Nanobody substitutions against an S4 domain protein

The target is an RNA-binding S4 domain-containing protein from Alphaproteobacteria: MPETPTEGLRLDKWLWRARFFKTRGLAAKTAEKGFRLNGERSRKTHALVRPGDVLTFRQGAEVRVVRVRALGTRRGPAPEAATLFEDLDPPTAGAGR

The starting binder is a 120-residue nanobody (VHH): EVQLVESGGGLVQAGGSLRLSCAASGFTVSDRPMYWYRQAPGKEREWVAAILRSGNTLYADSVKGRFTISRDNSKNTVYLQMNSLKPEDTAVYYCNVPDPESWDFLDDYWGQGTQVTVSS

Co-folded model of the target and the binder:
């Protein structure tokens, strides 16, 4: 049976699929210290995220703001993971390589 | 020490405009995302708008097209321009900034708020 495209994915699993964190455990621990989902402040690591949602969360010393583009089906390589989100506030906006 | 001071609230008739200011100290406003929230009597605090380090802006659906968030880096100040005000916009408006150095990401900073009252 096909899953509907509007079904949510747990925040901690999505963060891991999108390669913001190396393990699901680290993603969950980080989310327990707080995040924002569409502006709502929360600590619910199993909160469901859906395409279109905007997440604000801490990654190391950085505050990341991303829009969920897709939930994905697995933790794939970095180019595939990068398709899962739009980075609304890149850490080095305007910086070259 | 981080401090946020809101100003510019007041009483205005429906359809009118107000500009709120959030003067920040203890950090540079362009180095962090900055947020406006509001809280009407008897309701929970709700998100209104954000301006990101990149300058990108985000808005709650209820205010899109009417409110504009901006900042002036030379004054270390964030603004919320509120146009076409409605009675349901009546609330205390709060400025908010995350603390990326806190172990608790929701141990963020709030101003004291500024009252906006929109009469019909």
């Amino acid at each position: 049976m096909p899953e509907t495209p509007t079904e949510g994915l747990r925040l901690d699993k999505w963060l891991w699929r999108a390669r913001f964190f190396k393990t699901r455990g680290l993603a969950a621990k980080t989310a327990e210290k707080g995040f924002r989902l569409n502006g709502e402040r929360s600590r619910k690591t199993h909160a469901l995220v859906r395409p279109g949602d905007v997440l604000t969360f801490r990654q190391g010393a950085e505050v990341r703001v991303v829009r969920v583009r897709a939930l994905g089906t697995r933790r794939g390589p970095a180019p595939e993971a990068a398709t899962l989100f739009e980075d609304l506030d890149p850490p080095t906006a305007g910086a070259g390589r | 020490e981080v401090q946020l001071v809101e100003s510019g609230g007041g009483l205005v008739q429906a359809g009118g405009s107000l500009r709120l200011s959030c003067a920040a100290s203890g950090f540079t406003v362009s180095d962090r995302p900055m947020y406006w929230y509001r809280q009407a009597p008897g309701k929970e605090r709700e998100w209104v708008a954000a301006i990101l380090r990149s300058g990108n802006t985000l808005y709650a659906d209820s205010v899109k097209g009417r409110f504009t968030i901006s900042r002036d880096n030379s004054k270390n100040t964030v603004y919320l321009q509120m146009n076409s005000l409605k009675p349901e916009d009546t609330a205390v408006y709060y400025c908010n900034v995350p603390d990326p150095e806190s172990w608790d990401f929701l141990d963020d900073y709030w101003g004291q708020g500024t009252q906006v009252t929109v009469s019909s």

The site spans strands and loops of the target. It offers basic side chains (Lys33, Arg36, Arg41, Arg43, Arg58), nonpolar ones (Phe35, Phe57, Val63, Val65, Leu88) and the acidic Asp89. The binder's CDR3 loop lies along the basic region, CDR2 meets target Leu88 and Asp89, and CDR1 and the framework also contribute. Numbering is sequential along each chain, with no antibody scheme. All structures and binding effects here are computed, not measured. Each mutant is made from, and compared with, the baseline, meaning the best design so far.

1. What does Pro98→Ile + Pro100→Ala do in CDR3? The mutant ranks better and becomes the baseline. Ile98 still rests against target Arg36 and now reaches Val63, which position 100 gives up. Ala100 keeps a backbone hydrogen bond to target Arg58, and binder Asp99 gains one. Removing the prolines may let the loop settle more comfortably, though neither substitution is tested alone.

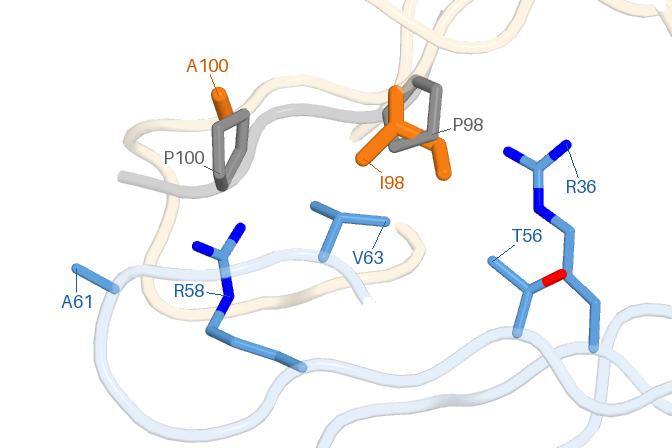
Pro98→Ile + Pro100→Ala near target Arg36, Arg58 and Val63, with old side chains gray, new ones orange and target residues blue. Each close-up shows one of several predicted models, with close polar atoms joined by dashes; the text counts only contacts that most of the models share.

2. How does Leu52→Ile + Asp108→Trp fare? It is predicted to bind far worse. In CDR3, Trp108 finds no stable partner where aspartate formed salt bridges with target Arg36 and Arg41. In CDR2, Ile52 keeps target Leu88 but trades Val65 and Asp89 for Pro90. The binder shifts, and its Tyr37 loses hydrogen bonds to target Arg36 and Gly39. Lost charge pairing is a plausible contributor.

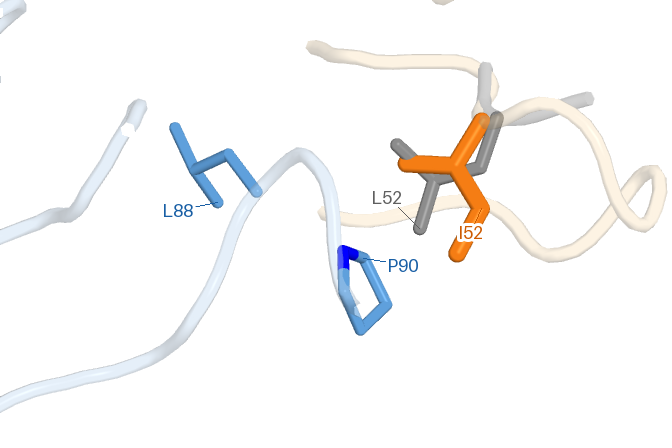
Leu52→Ile beside target Leu88 and Pro90, with the old binder overlaid on the new pose.

3. What follows from Glu101→Ser + Leu106→Gln in CDR3? The pair is predicted to diminish binding. Ser101 loses a faint contact with target Arg58. Gln106 keeps leucine's contacts and adds hydrogen bonds to the backbones of target Lys33 and Ser42, so the contacts do not readily explain the decline.

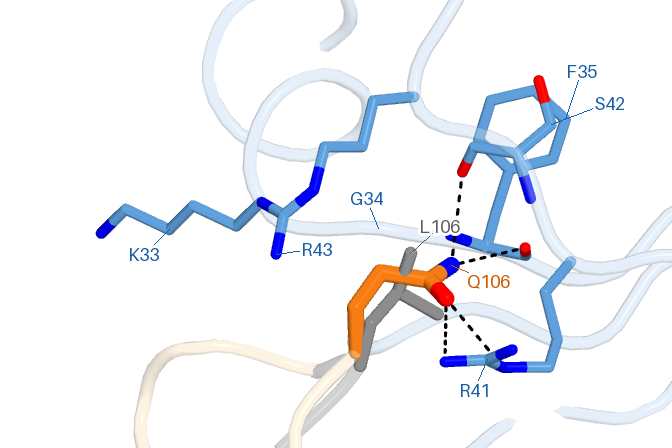
Leu106→Gln among target Lys33, Gly34, Arg41, Ser42 and Arg43.

4. Where does Glu101→Thr + Phe105→Trp rank? It ranks worse. Binder Phe105, in CDR3, fits against target Gly34, Phe35, Thr56, Phe57, Arg58 and Val63, while tryptophan retains only the Phe57 and Arg58 packing. Thr101 makes no lasting contact, and binder Asp99 and Ala100 lose their backbone bonds to target Arg58. The larger ring may fit this surface poorly.

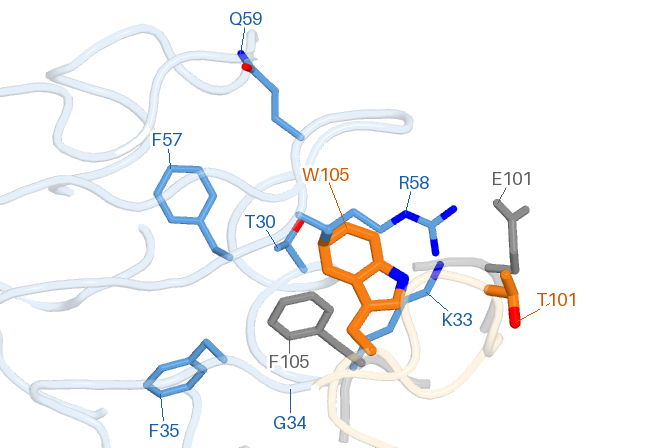
Glu101→Thr + Phe105→Trp near target Lys33, Phe57 and Arg58.

5. Does Ala100→Gly + Phe105→Leu alter the prediction? It ranks about the same, and the baseline stays. Gly100 loses the backbone bond to target Arg58. Leu105 keeps its backbone bond to target Lys33 and still covers Gly34, Thr56, Phe57 and Val63, suggesting that a smaller nonpolar side chain can do much of the ring's work.

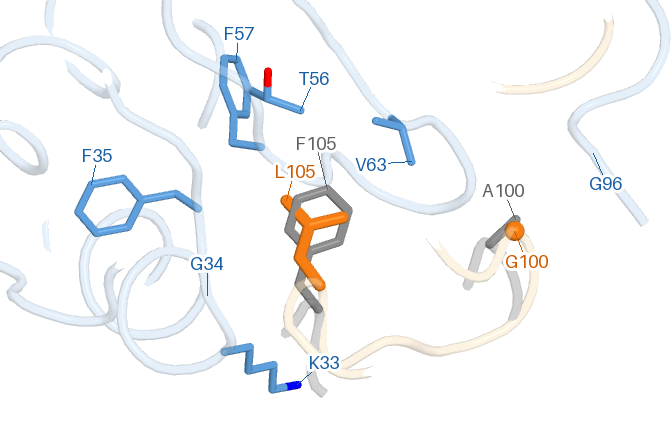
Ala100→Gly + Phe105→Leu with target Gly34, Thr56, Phe57 and Val63.

6. What is the effect of Ser54→Tyr + Leu106→Gln? By the model, this mutant is less likely to bind. In CDR2, Ser54 hydrogen-bonds to target Leu88 and Asp89, whereas tyrosine leans on Asp89 and Pro90 and bonds to the Pro90 backbone. Gln106 retains only target Arg43, losing Gly34 and Arg41. Both mutants with Gln106 decline, hinting that leucine better suits the nonpolar stems of these arginines.

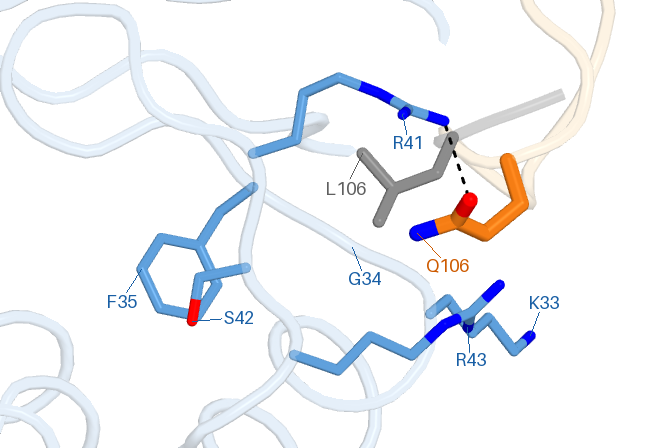
Leu106→Gln beside target Gly34, Arg41 and Arg43.

7. How does Ser54→Asn + Asp99→Asn compare? It is predicted to boost binding, and both substitutions enter the baseline. Asn54 preserves the backbone-mediated bonds with target Leu88 and Asp89, and packs against Asp89 in place of serine's side-chain bond. In CDR3, Asn99 only grazes target Arg58, losing a backbone bond. These small exchanges leave the gain unexplained.

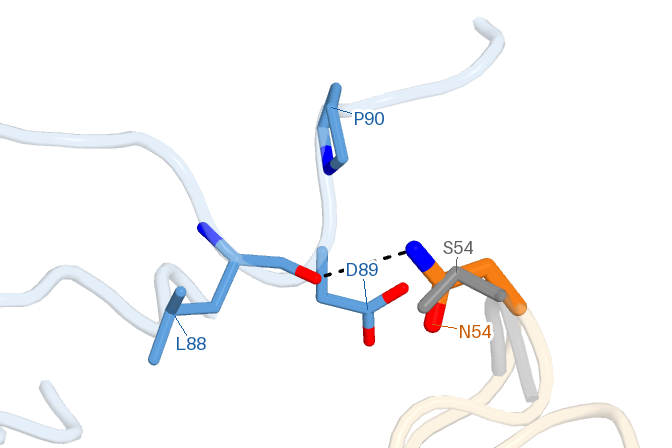
Ser54→Asn next to target Leu88, Asp89 and Pro90.

8. What happens with Tyr35→Arg + Asp104→His? The mutant ranks far worse. In the baseline, Tyr35 of CDR1 lies against target Arg36 and hydrogen-bonds to Thr56, while Asp104 of CDR3 pairs with target Arg43. The mutant cannot be placed reliably, so its contacts are unknown. Adding positive charge and removing negative charge probably suits this basic surface badly.

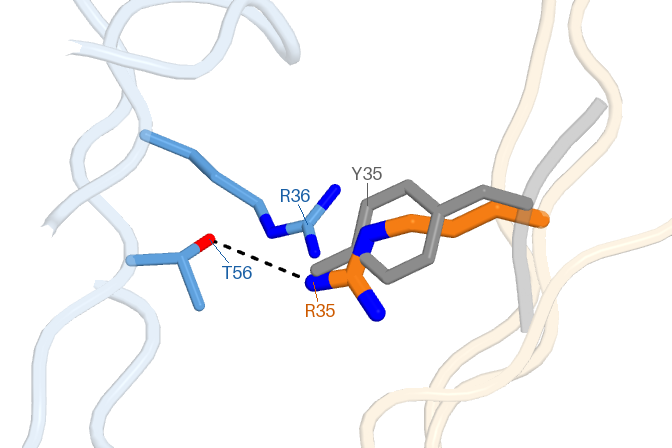
Tyr35→Arg with target Arg36 and Thr56.

9. What does the model make of Asn56→Leu + Asp104→Gly? It finds the mutant far less likely to bind. In CDR2, Leu56 replaces a hydrogen bond to the target's Leu88 backbone with packing. Gly104 cannot form the salt bridge to target Arg43, and binder Asn54 loses its backbone bond to target Asp89. Lost polar contacts in either loop could be responsible.

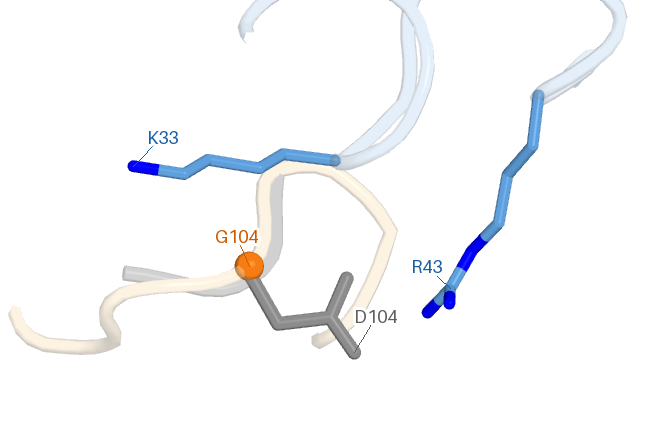
Asp104→Gly near target Lys33 and Arg43.

10. How does CDR3 respond to Ser102→Thr + Phe105→Tyr? The mutant is predicted to bind worse. Binder positions 100 and 102 both lose backbone bonds to target Arg58. Tyr105 picks up target Arg36 but leaves Phe57 and Arg58. An added hydroxyl and methyl are small changes, yet together they appear to disturb the loop's fit.

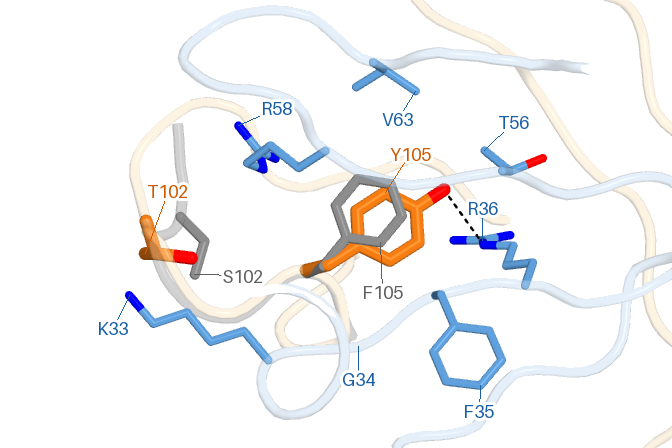
Ser102→Thr + Phe105→Tyr among target Arg36, Thr56, Arg58 and Val63.

11. What comes of Leu52→Phe + Phe105→Leu? This pair ranks worse. Phe52 meets the same target residues as leucine: Val65, Leu88 and Asp89. Leu105 loses target Phe35, Thr56 and Val63. Because Leu105 is tolerated in mutant 5, the bulkier Phe52 is a suspect, but the background and the packing of Leu105 also differ here.

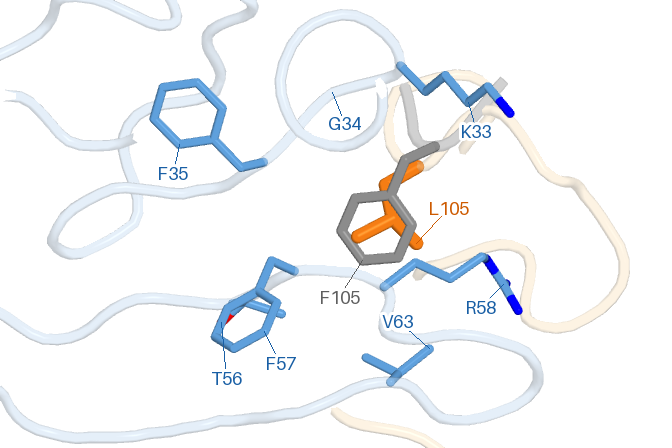
Phe105→Leu with target Gly34, Thr56, Phe57 and Arg58.

12. How does Asp104→Lys + Asp108→Ile affect the interface? It is predicted to diminish binding greatly. The salt bridges to target Arg36, Arg41 and Arg43 vanish, leaving Ile108 against Arg41 and Lys104 without a regular partner. Binder Phe105 also loses its backbone bond to target Lys33. The arginine cluster seems to favor an acidic CDR3.

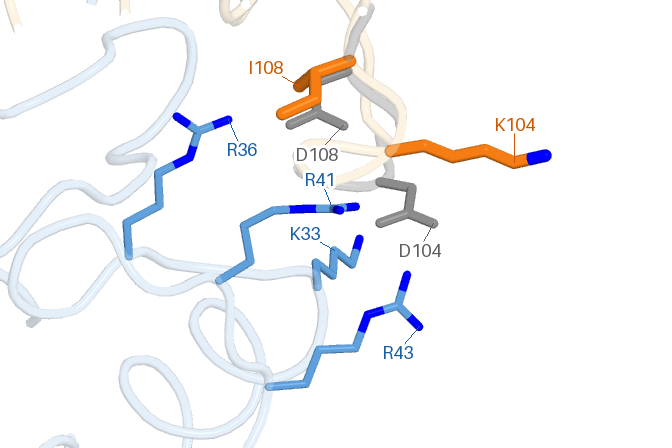
Asp104→Lys + Asp108→Ile near target Arg36, Arg41 and Arg43.

13. Where does Leu58→Ser + Asp104→Arg stand? It ranks far worse than the baseline. Ser58 in CDR2 no longer reaches target Leu88, and Arg104 forfeits the salt bridge with target Arg43. Binder Arg53 and Phe105 also lose bonds to the target backbone. Reduced nonpolar packing and charge repulsion may both contribute.

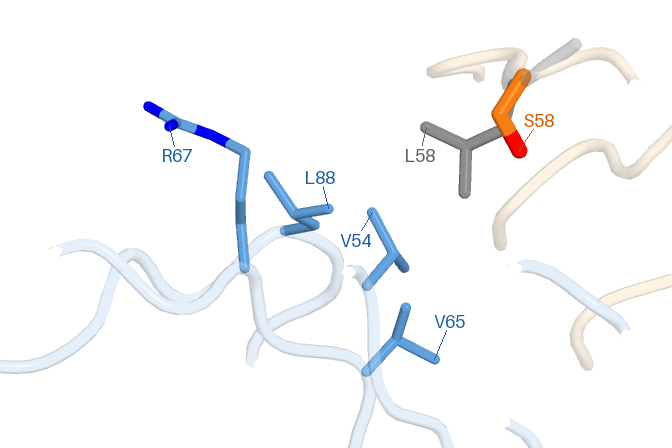
Leu58→Ser with target Val54, Val65, Arg67 and Leu88.

14. What results from Ala100→Gly + Phe105→Pro? Predicted binding is about unchanged, so the baseline holds. Gly100 lets go of target Arg58. Pro105 covers target Gly34, Phe35, Thr56 and Phe57, and its backbone bonds to Arg36 instead of Lys33. Binder Trp103 gains packing with target Glu62 and Val63, perhaps offsetting losses that include the salt bridge from binder Asp104.

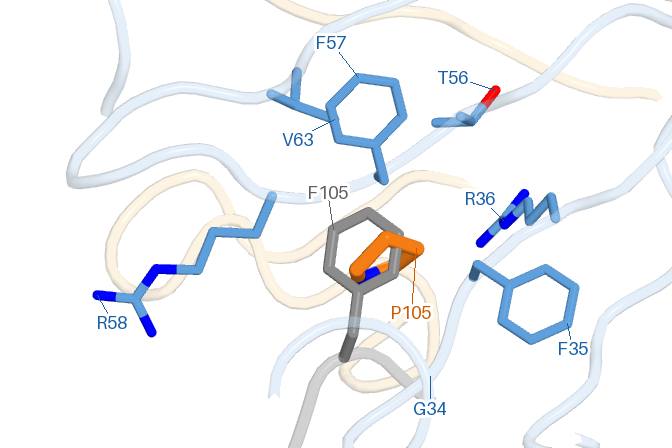
Phe105→Pro among target Gly34, Phe35, Arg36, Thr56 and Phe57.

15. What does Asn56→Trp + Leu58→Glu do in CDR2? Binding becomes less likely, by the model. Trp56 touches target Leu88 without asparagine's hydrogen bond, and Glu58 leaves Leu88 for a salt bridge with target Arg67. The new charge pair apparently does not repay what is lost around Leu88.

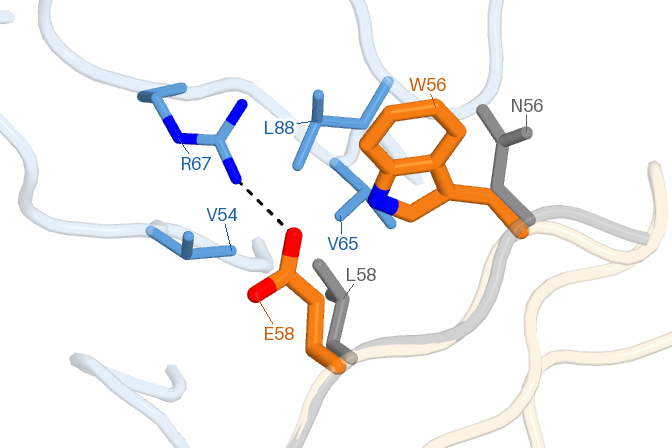
Asn56→Trp + Leu58→Glu beside target Arg67 and Leu88.

16. How does Pro33→Phe + Tyr35→Phe fare in CDR1? It ranks roughly level and is not carried forward. Phe33 packs against target Val63, Val65 and Asp89, which proline only brushes. Binder Phe35 keeps target Arg36 but lacks the hydroxyl that bonds to Thr56, and binder Arg53 loses hydrogen bonds with target Val63 and Asp89. Gains and losses may cancel.

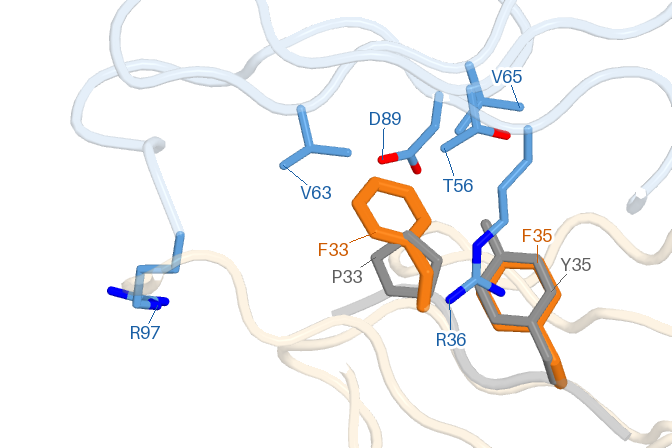
Pro33→Phe + Tyr35→Phe near target Arg36, Thr56, Val63, Val65 and Asp89.

17. What is predicted for Leu58→Met + Phe105→Gln? The mutant is expected to bind far worse. Met58 keeps target Leu88 and adds Val54 and Val65. Gln105 holds the backbone bond to target Lys33 but loses Phe35, Thr56, Phe57 and Val63. A polar amide on this largely nonpolar patch is the likelier cause.

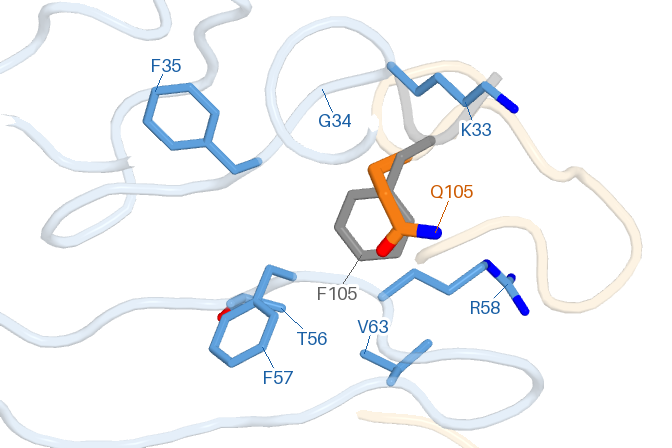
Phe105→Gln with target Lys33, Phe35, Thr56, Phe57 and Val63.

18. How does Phe105→Thr + Leu106→Thr compare? It ranks far worse. Thr105 hydrogen-bonds to target Gly34, Phe35 and Arg36 but packs only against Phe57. Thr106 keeps target Gly34 and Arg41 while losing Ser42 and Arg43. New hydrogen bonds seem a poor exchange for broad nonpolar coverage here.

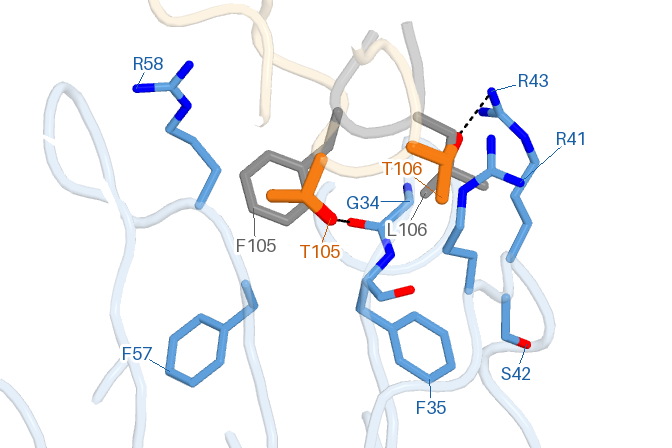
Phe105→Thr + Leu106→Thr among target Gly34, Phe35, Arg41 and Phe57.

19. What follows from Pro33→Ile + Trp103→Ser? The mutant is predicted to bind better and becomes the baseline. Ile33 turns a glancing contact with target Val65 into packing, although binder Ile98 loses target Val63. Position 103 in CDR3 only skims target Lys33 before and after. The nonpolar contact at Val65 may help, but its effect cannot be separated from removing the tryptophan.

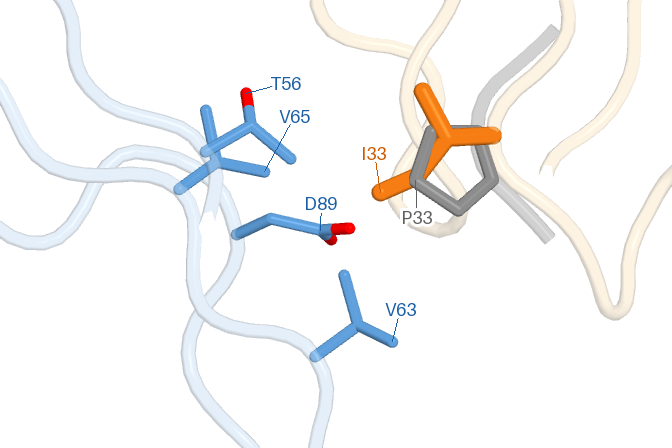
Pro33→Ile near target Val63, Val65 and Asp89.

The best design overall is mutant 19, which ranks far better than the start and has a confidently predicted interface. It carries Pro33→Ile + Ser54→Asn + Pro98→Ile + Asp99→Asn + Pro100→Ala + Trp103→Ser.

Its sequence is: EVQLVESGGGLVQAGGSLRLSCAASGFTVSDRIMYWYRQAPGKEREWVAAILRNGNTLYADSVKGRFTISRDNSKNTVYLQMNSLKPEDTAVYYCNVINAESSDFLDDYWGQGTQVTVSS

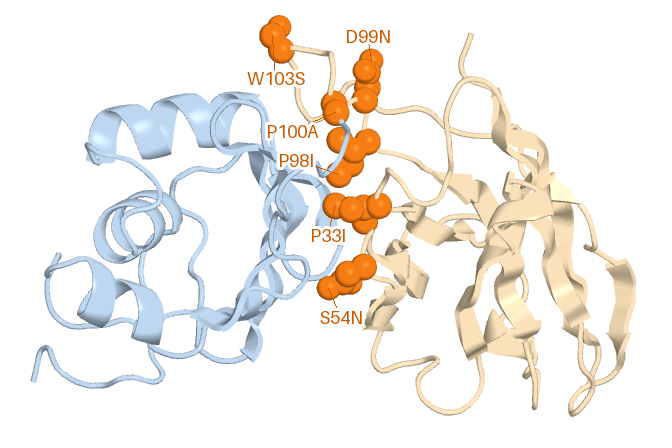
The whole final complex, with the target pale blue, the binder pale orange and side chains that differ from the start as orange spheres.

Because the substitutions come in pairs, the preferences at single positions are inferences. In CDR3, the predictions favor acidic residues flanking a nonpolar center: binder Asp104 and Asp108 face target Arg43, Arg36 and Arg41, with binder Phe105 and Leu106 packed between them. Leucine or proline at 105 can hold level, in mutants that keep contact with both target Thr56 and Phe57. Replacing the prolines at 98 and 100 together is favored, and the final loop's backbone bonds to target Arg58 through positions 99, 100 and 102.

Elsewhere, the predictions favor binder Leu52 and Leu58 against target Leu88, small hydrogen-bonding residues at binder 54 and 56, and Ile33 together with Ser103. Binder Arg53 pairs with target Asp89, while binder Tyr35, Tyr37, Trp47 and Trp110 line the target stretch from Arg36 to Arg41. The predictions disfavor mutants that remove the acids at 104 or 108, add positive charge opposite the arginines, put tryptophan or tyrosine at 105, or make 105 or 106 polar, even when new hydrogen bonds appear.